Interviewer: A phenylalanine stands out on one strand of our target, a GIY-YIG nuclease family protein from an unclassified Mesorhizobium.

The target sequence is: MRFYEYVYFIKPVGMDGPVKIGCTIDVQKRLRELEKSSPMQLEVAAFVRGGLGLERKLHAYFQASHSHGEWFHRSIALAHLIEKLRNGVAISDAIDLSGVKILRSGVLAASVRELRPDLFEVA

The starting nanobody, numbered sequentially rather than by an antibody scheme, is: EVQLVESGGGVVQPGGSLRLSCVASRIDDDADLMAWYRQTPGNQRDWLATILYTGFTLYADSVKGRFTVSRDNAKNTVYLQMNSLRPEDTALYYCRDQSSPYWGQGTLVTVSS

Computed backbone of the complex, before any changes:
Amino acid sequence: MRFYEYVYFIKPVGMDGPVKIGCTIDVQKRLRELEKSSPMQLEVAAFVRGGLGLERKLHAYFQASHSHGEWFHRSIALAHLIEKLRNGVAISDAIDLSGVKILRSGVLAASVRELRPDLFEVA
Amino acid sequence: EVQLVESGGGVVQPGGSLRLSCVASRIDDDADLMAWYRQTPGNQRDWLATILYTGFTLYADSVKGRFTVSRDNAKNTVYLQMNSLRPEDTALYYCRDQSSPYWGQGTLVTVSS
């Protein structure tokens, strides 16, 4: 039996955001852990197969909408990604991360933000 | 490659129940993310629910509370229990492994008096 890592998008129930973007091998356990320290009920908005590399690229891609920790405000781009993932669109088709680089120090650059800052405004 | 066969569709009155089945033709761990969709004529397929090999489930708001997805990994089978059926649930229902590009033929559910 193989196990898979998932990148998840978790948000408060009844709200559109903020959205936590993280990585886990056990989505159910991770949701329960997050709820223990949350004043709000949480739910999974979407998830996709992917590991720490994908998580890091997504964090860099959405950095302009960063709130705190691994939480991001719901931007237009993030809302579109979640919808596509819910509908079974493969991650490579749902978002273009080719302009995102992971540097030696972990600092990333994302060219899409420079061209379309409106996509990273809170929706 | 996974081949999936949906079954259990039929004609039912409003308020009734049906259980759909989705049987995978091979046994392996790759059938990890299984999902149900439905489609009405002239529309795109709508996602309804996803279930992981571990049993974790996620539901679309439109069916939460009325539909329950489950799986029996020993039988390579995923189920969709549909309760409190309404005429708007009339559709062709598909099961799909989300890691696969393949769609089955679907199973037709008709909700009418």

How do they meet?

Designer: That phenylalanine, F47, lies against binder L33, T50, L52 and L58. Nearby, binder D32 reaches target Y4, Y6 and R49, while the framework meets target R86 and N87. All these structures and outcomes are predictions from a model, with no experimental test behind them.

Interviewer: Each candidate is compared with its parent, the best design so far. What comes of L33W in CDR1 with F56Y in CDR2?

Designer: It ranks far worse. In the parent, L33 rests against target Y6, F47 and R49, and F56 against V27, Q28 and V44. The candidate cannot be placed reliably. A bulky indole or an added hydroxyl may fit badly, but either substitution could be responsible.

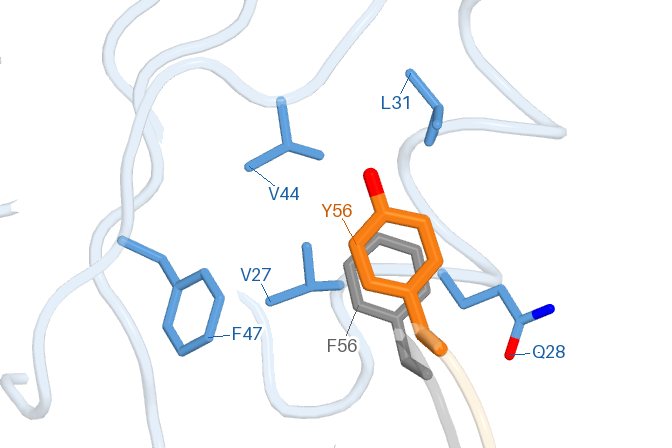
F56Y near target V27, Q28, V44 and F47, with the old side chain gray, the new one orange and target residues blue. Here and below, any dashes link polar atoms that lie close in one sampled model; the description keeps to bonds found in a majority of the models.

Interviewer: And D29G with D32L, both in CDR1?

Designer: That is a far poorer predicted binder, with no dependable placement. The parent's D29 hydrogen-bonds to the target's R2 backbone, while D32 hydrogen-bonds to Y6 and forms a salt bridge with R49. Neither glycine nor leucine offers a carboxylate, which may explain the drop.

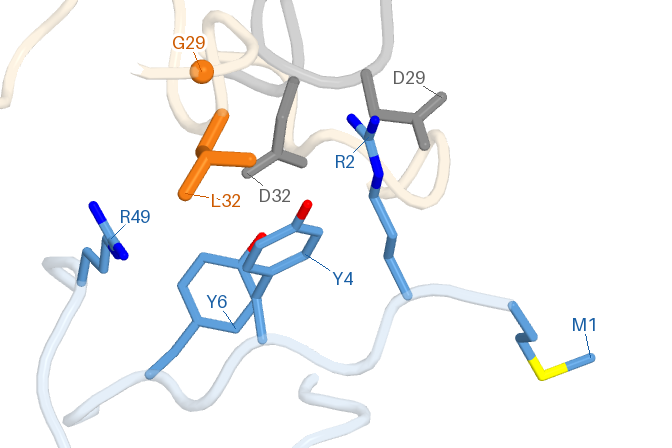
D32L and D29G beside target M1, R2, Y4, Y6 and R49.

Interviewer: What about L52T alone, in CDR2?

Designer: It ranks better and becomes the parent. Threonine keeps leucine's contact with target Y6 and F47. Binder T50 leaves F47, but D32 settles against target Y6, Y53 meets Y4, and D61 pairs with R86. The shorter side chain may let its neighbors seat differently.

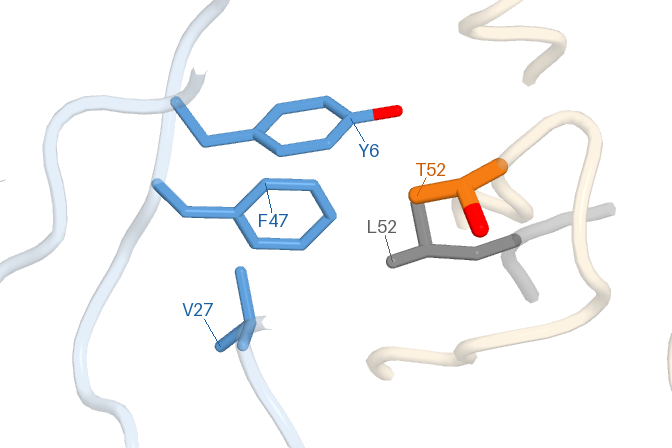
L52T with target Y6, V27 and F47.

Interviewer: How does Y53L with L58G fare, in the same loop?

Designer: Far worse than its parent in the ranking. Y53 had been lying against target Y4, and L58 against F47, and the new complex is too uncertain to read. Giving up an aromatic ring and a whole side chain plausibly removes useful packing.

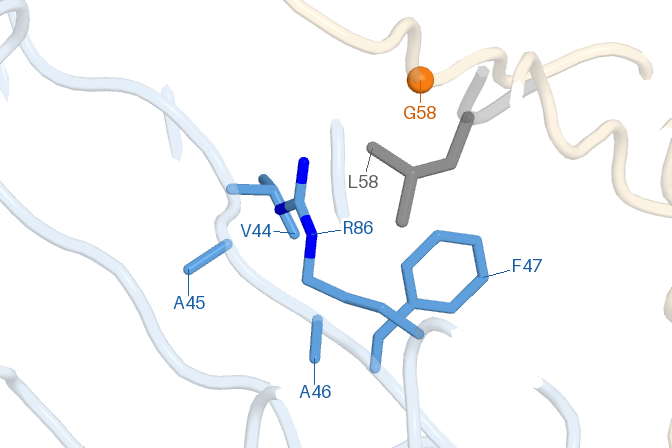
L58G near target V44, A45, A46, F47 and R86.

Interviewer: And D30R in CDR1 together with L58D?

Designer: This too ranks far worse, without a trustworthy pose. The parent's D30 only grazes target R2 and Y4, whereas L58 covers F47. A charge beside that nonpolar ring seems the likelier problem, though the substitutions are not separated.

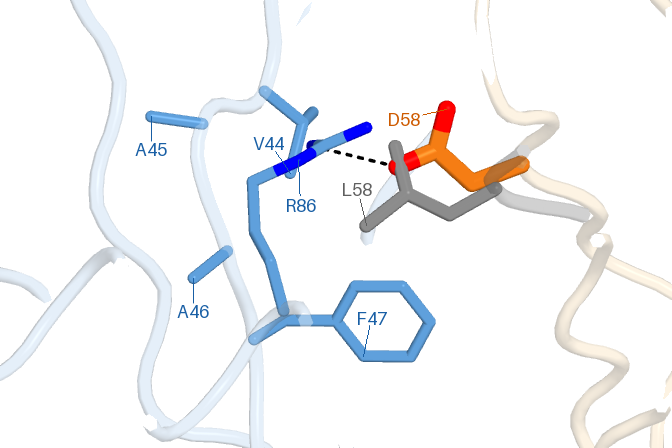
L58D beside target V44, F47 and R86.

Interviewer: What happens with D30K and T52A?

Designer: The rank is about the same, so the parent stays. Position 30 goes from marginal contact to a backbone hydrogen bond with target Y4, while alanine at 52 keeps F47 but loses Y6. Binder T50 regains F47 and R96 bonds to the target's G88 backbone, but D61 loses its bridge to R86. Gains and losses may cancel.

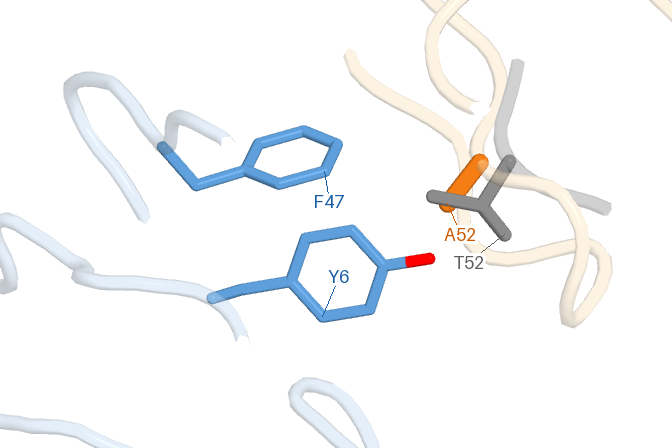
T52A with target Y6 and F47.

Interviewer: Suppose T52I comes with Y53T?

Designer: It ranks about level and is not kept. Isoleucine touches target Y6 and F47 just as threonine does. T53 only skims Y4 and Y6, where tyrosine leaned on Y4, and binder L33 loses F47. The contacts do not explain why those losses cost so little.

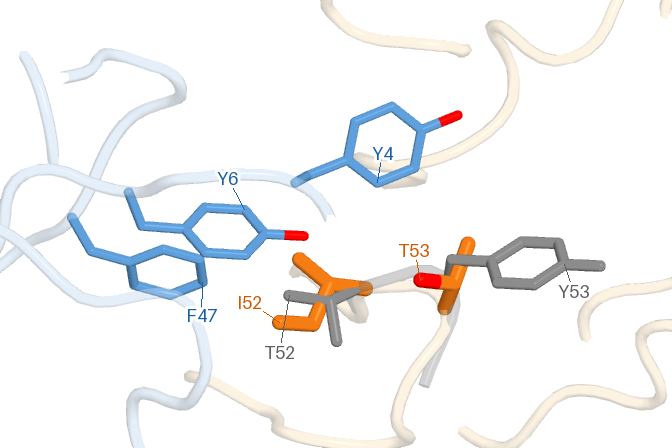
T52I and Y53T near target Y4, Y6 and F47.

Interviewer: What of D32F with T52W?

Designer: A much poorer predicted binder results, and its position on the target is unresolved. Phenylalanine cannot reproduce D32's bonds to target Y6 and R49, and tryptophan may crowd the place T52 occupies against Y6 and F47. Either could account for it.

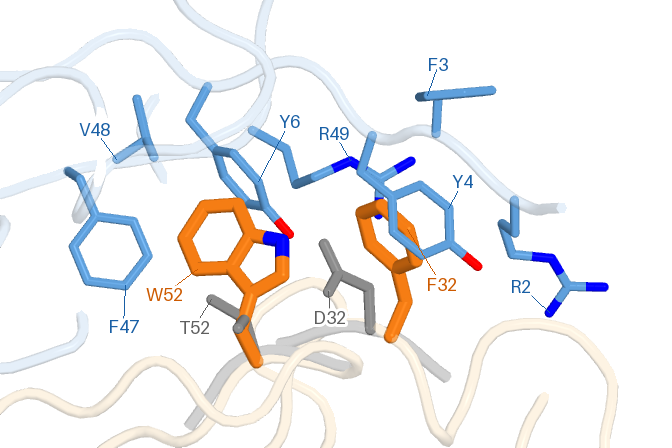
D32F and T52W, laid onto the parent's pose, with target Y4, Y6, F47 and R49.

Interviewer: How about turning two leucines into isoleucines, L33I and L58I?

Designer: This candidate ranks better, and both substitutions carry forward. I33 keeps target Y6 and F47 but leaves R49, while I58 adds V44 to its contact with F47. Among other shifts, binder T50 returns to F47, Y37 replaces W47 against target N87, and D61 loses its salt bridge. Branching nearer the backbone may suit these strands while keeping the surface hydrophobic.

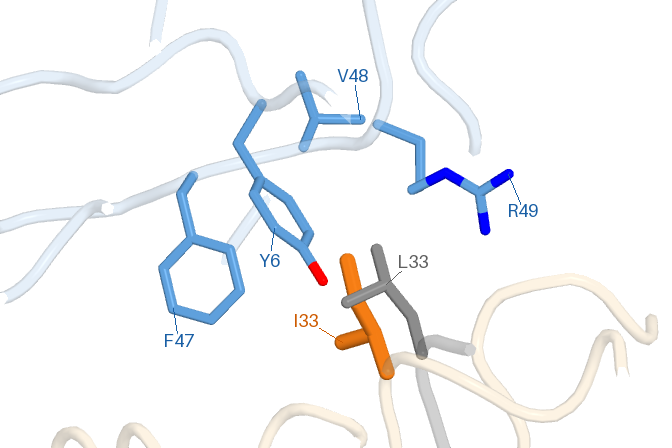
L33I among target Y6, F47, V48 and R49.

Interviewer: And D29G again, now with Y53R?

Designer: It is a better predicted binder and the new parent. Glycine gives up D29's salt bridge with target R2 and backbone hydrogen bond to Y4. However, R53 hydrogen-bonds to the R2 backbone and to Y4, and lies along Y4, where Y53 had only brushed them. Since D29G can be tolerated, D32L looks the likelier cause of the earlier drop, although the parent differs.

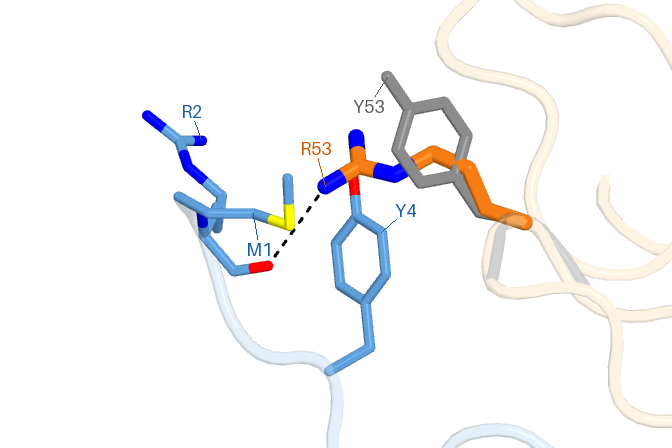
Y53R beside target M1, R2 and Y4.

Interviewer: What does A31H in CDR1 do with T50F, R53S and T54E in CDR2?

Designer: Together they rank better, and all four are kept. F50 reaches target R86 as well as the F47 that threonine touched. S53 surrenders arginine's hydrogen bonds, E54 comes just within reach of target M1 and R2, and position 31 has no lasting contact before or after. Binder D30 gains a salt bridge with target R49, while Q98 leaves G88. The broad ring and new charge pair may outweigh the losses.

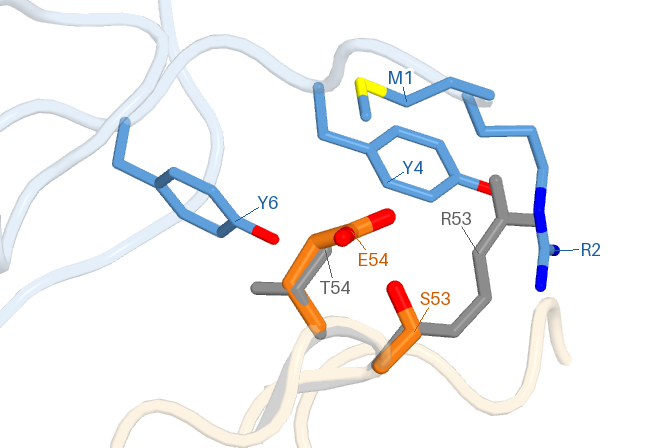
R53S and T54E with target M1, R2, Y4 and Y6.

Interviewer: Where does F50T with T52N land?

Designer: Roughly even with the parent, which stays. T50 holds target F47 but loses R86. N52 preserves threonine's packing and adds a hydrogen bond to Y6, while binder D30 meets target Y4 and F56 meets L31. These additions may compensate for the missing ring.

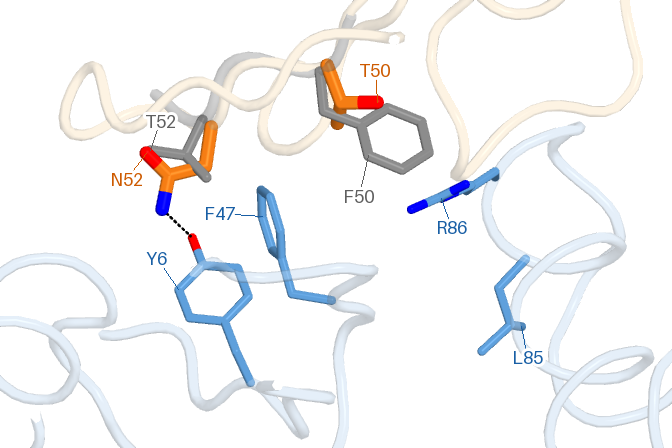
T52N and F50T near target Y6, F47, L85 and R86.

Interviewer: And F50L by itself?

Designer: That ranks worse. Leucine still touches target F47 but no longer reaches R86. This isolates position 50, and suggests that hydrophobicity alone does not replace the ring's span from strand to helix.

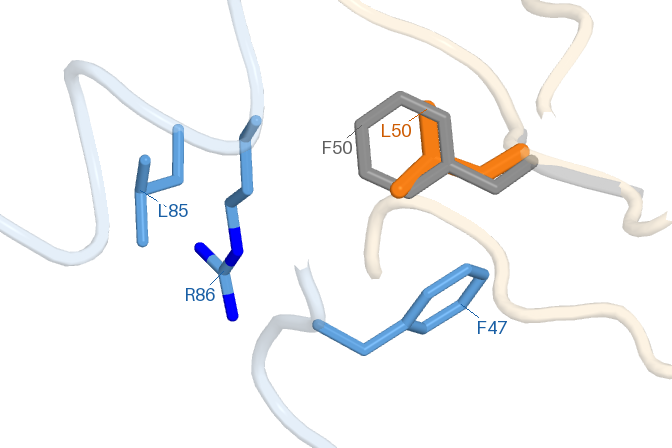
F50L with target F47, L85 and R86.

Interviewer: In CDR1, what follows from D30I with D32S?

Designer: A far poorer predicted binder. Both aspartates lose their salt bridges with target R49. I30 makes no persistent contact, and S32 touches Y4 and R49 without bonding to Y6. Binder E54 picks up a hydrogen bond to Y6, and Q98 one to the F47 backbone, but these apparently cannot replace the charge pairing.

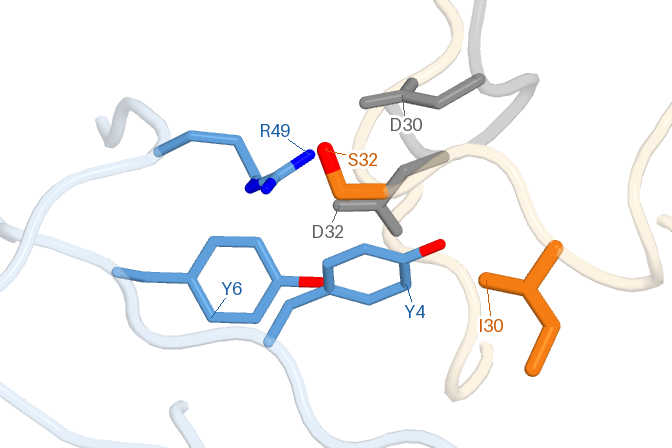
D32S and D30I beside target Y4, Y6 and R49.

Interviewer: How do D30P, T52M, F56L and I58L do together?

Designer: They rank far worse. P30 trades the bridge with target R49 for contact with R2 and Y4. L56 keeps target V27 and Q28 but loses V44 and F47. M52 adds V27, and L58 touches what isoleucine did. Binder D32, I33 and Y37 also lose interactions. The lost charge and shorter reach at 56 are plausible causes, neither isolated.

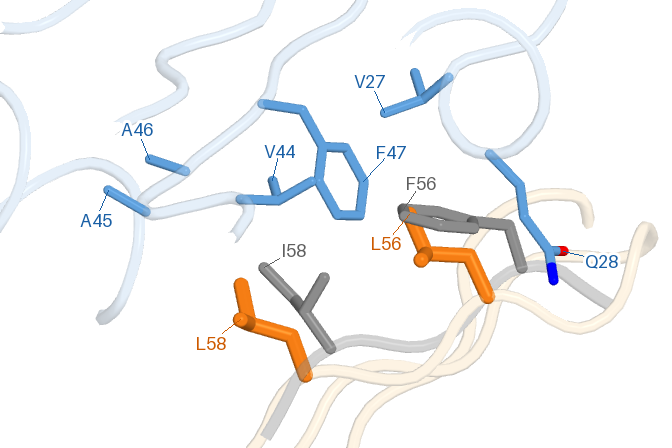
F56L and I58L near target V27, Q28, V44 and F47.

Interviewer: And F50T with S99D, in CDR3?

Designer: The pair ranks worse. D99 forms a salt bridge with target R49 where serine had no stable contact, and binder D30 gains a hydrogen bond to Y4. But T50 again loses target R86. Another acid at an already paired arginine seems not to repay that loss.

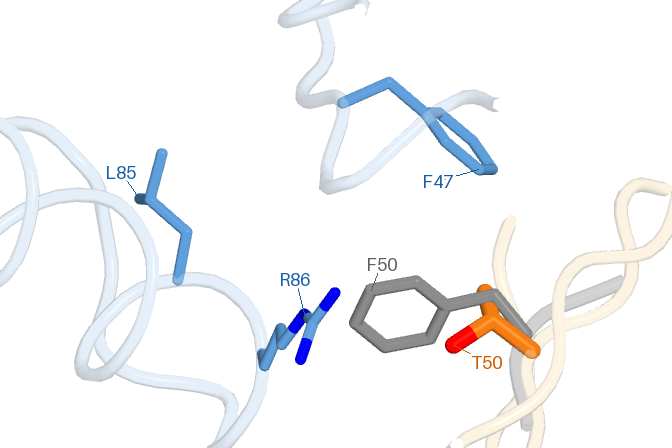
F50T beside target F47, L85 and R86.

Interviewer: Which design is best overall?

Designer: The one carrying D29G, A31H, L33I, T50F, L52T, Y53S, T54E and L58I. It is a far better predicted binder than the start, with a confidently modelled interface.

Its sequence is: EVQLVESGGGVVQPGGSLRLSCVASRIDGDHDIMAWYRQTPGNQRDWLAFITSEGFTIYADSVKGRFTVSRDNAKNTVYLQMNSLRPEDTALYYCRDQSSPYWGQGTLVTVSS

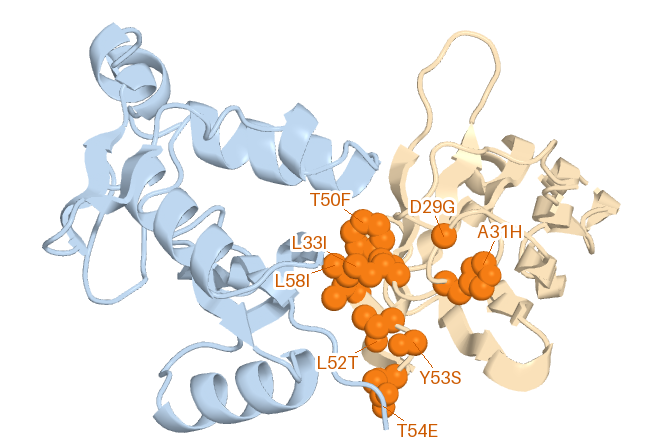
The whole final complex, with the target pale blue, the binder pale orange and side chains that differ from the start as orange spheres.

Interviewer: So what does this target want from a binder?

Designer: The predictions favor a hydrophobic cluster around target F47, with acid beside R49. The cluster uses isoleucines at binder 33 and 58, which improved the design as a pair, and phenylalanines at 50 and 56, reaching toward target R86 and V27 respectively. At 52, threonine beats leucine, while alanine, isoleucine and asparagine appear in candidates that rank level.

Binder D32 links target Y6 and R49, and every candidate replacing it ranks far worse, though always alongside another substitution. D30 supports it at R49, while positions 29 and 53 seem more adaptable. At the edge, binder Y37, W47 and R96 meet the target's R86 to G88 stretch, and K64 pairs with target E43.

The predictions argue against leucine in place of F50. With less certainty, since these come from combined substitutions, they also disfavor removing the charge at 32, putting tryptophan at 33 or 52, replacing F56, and putting glycine or aspartate at 58.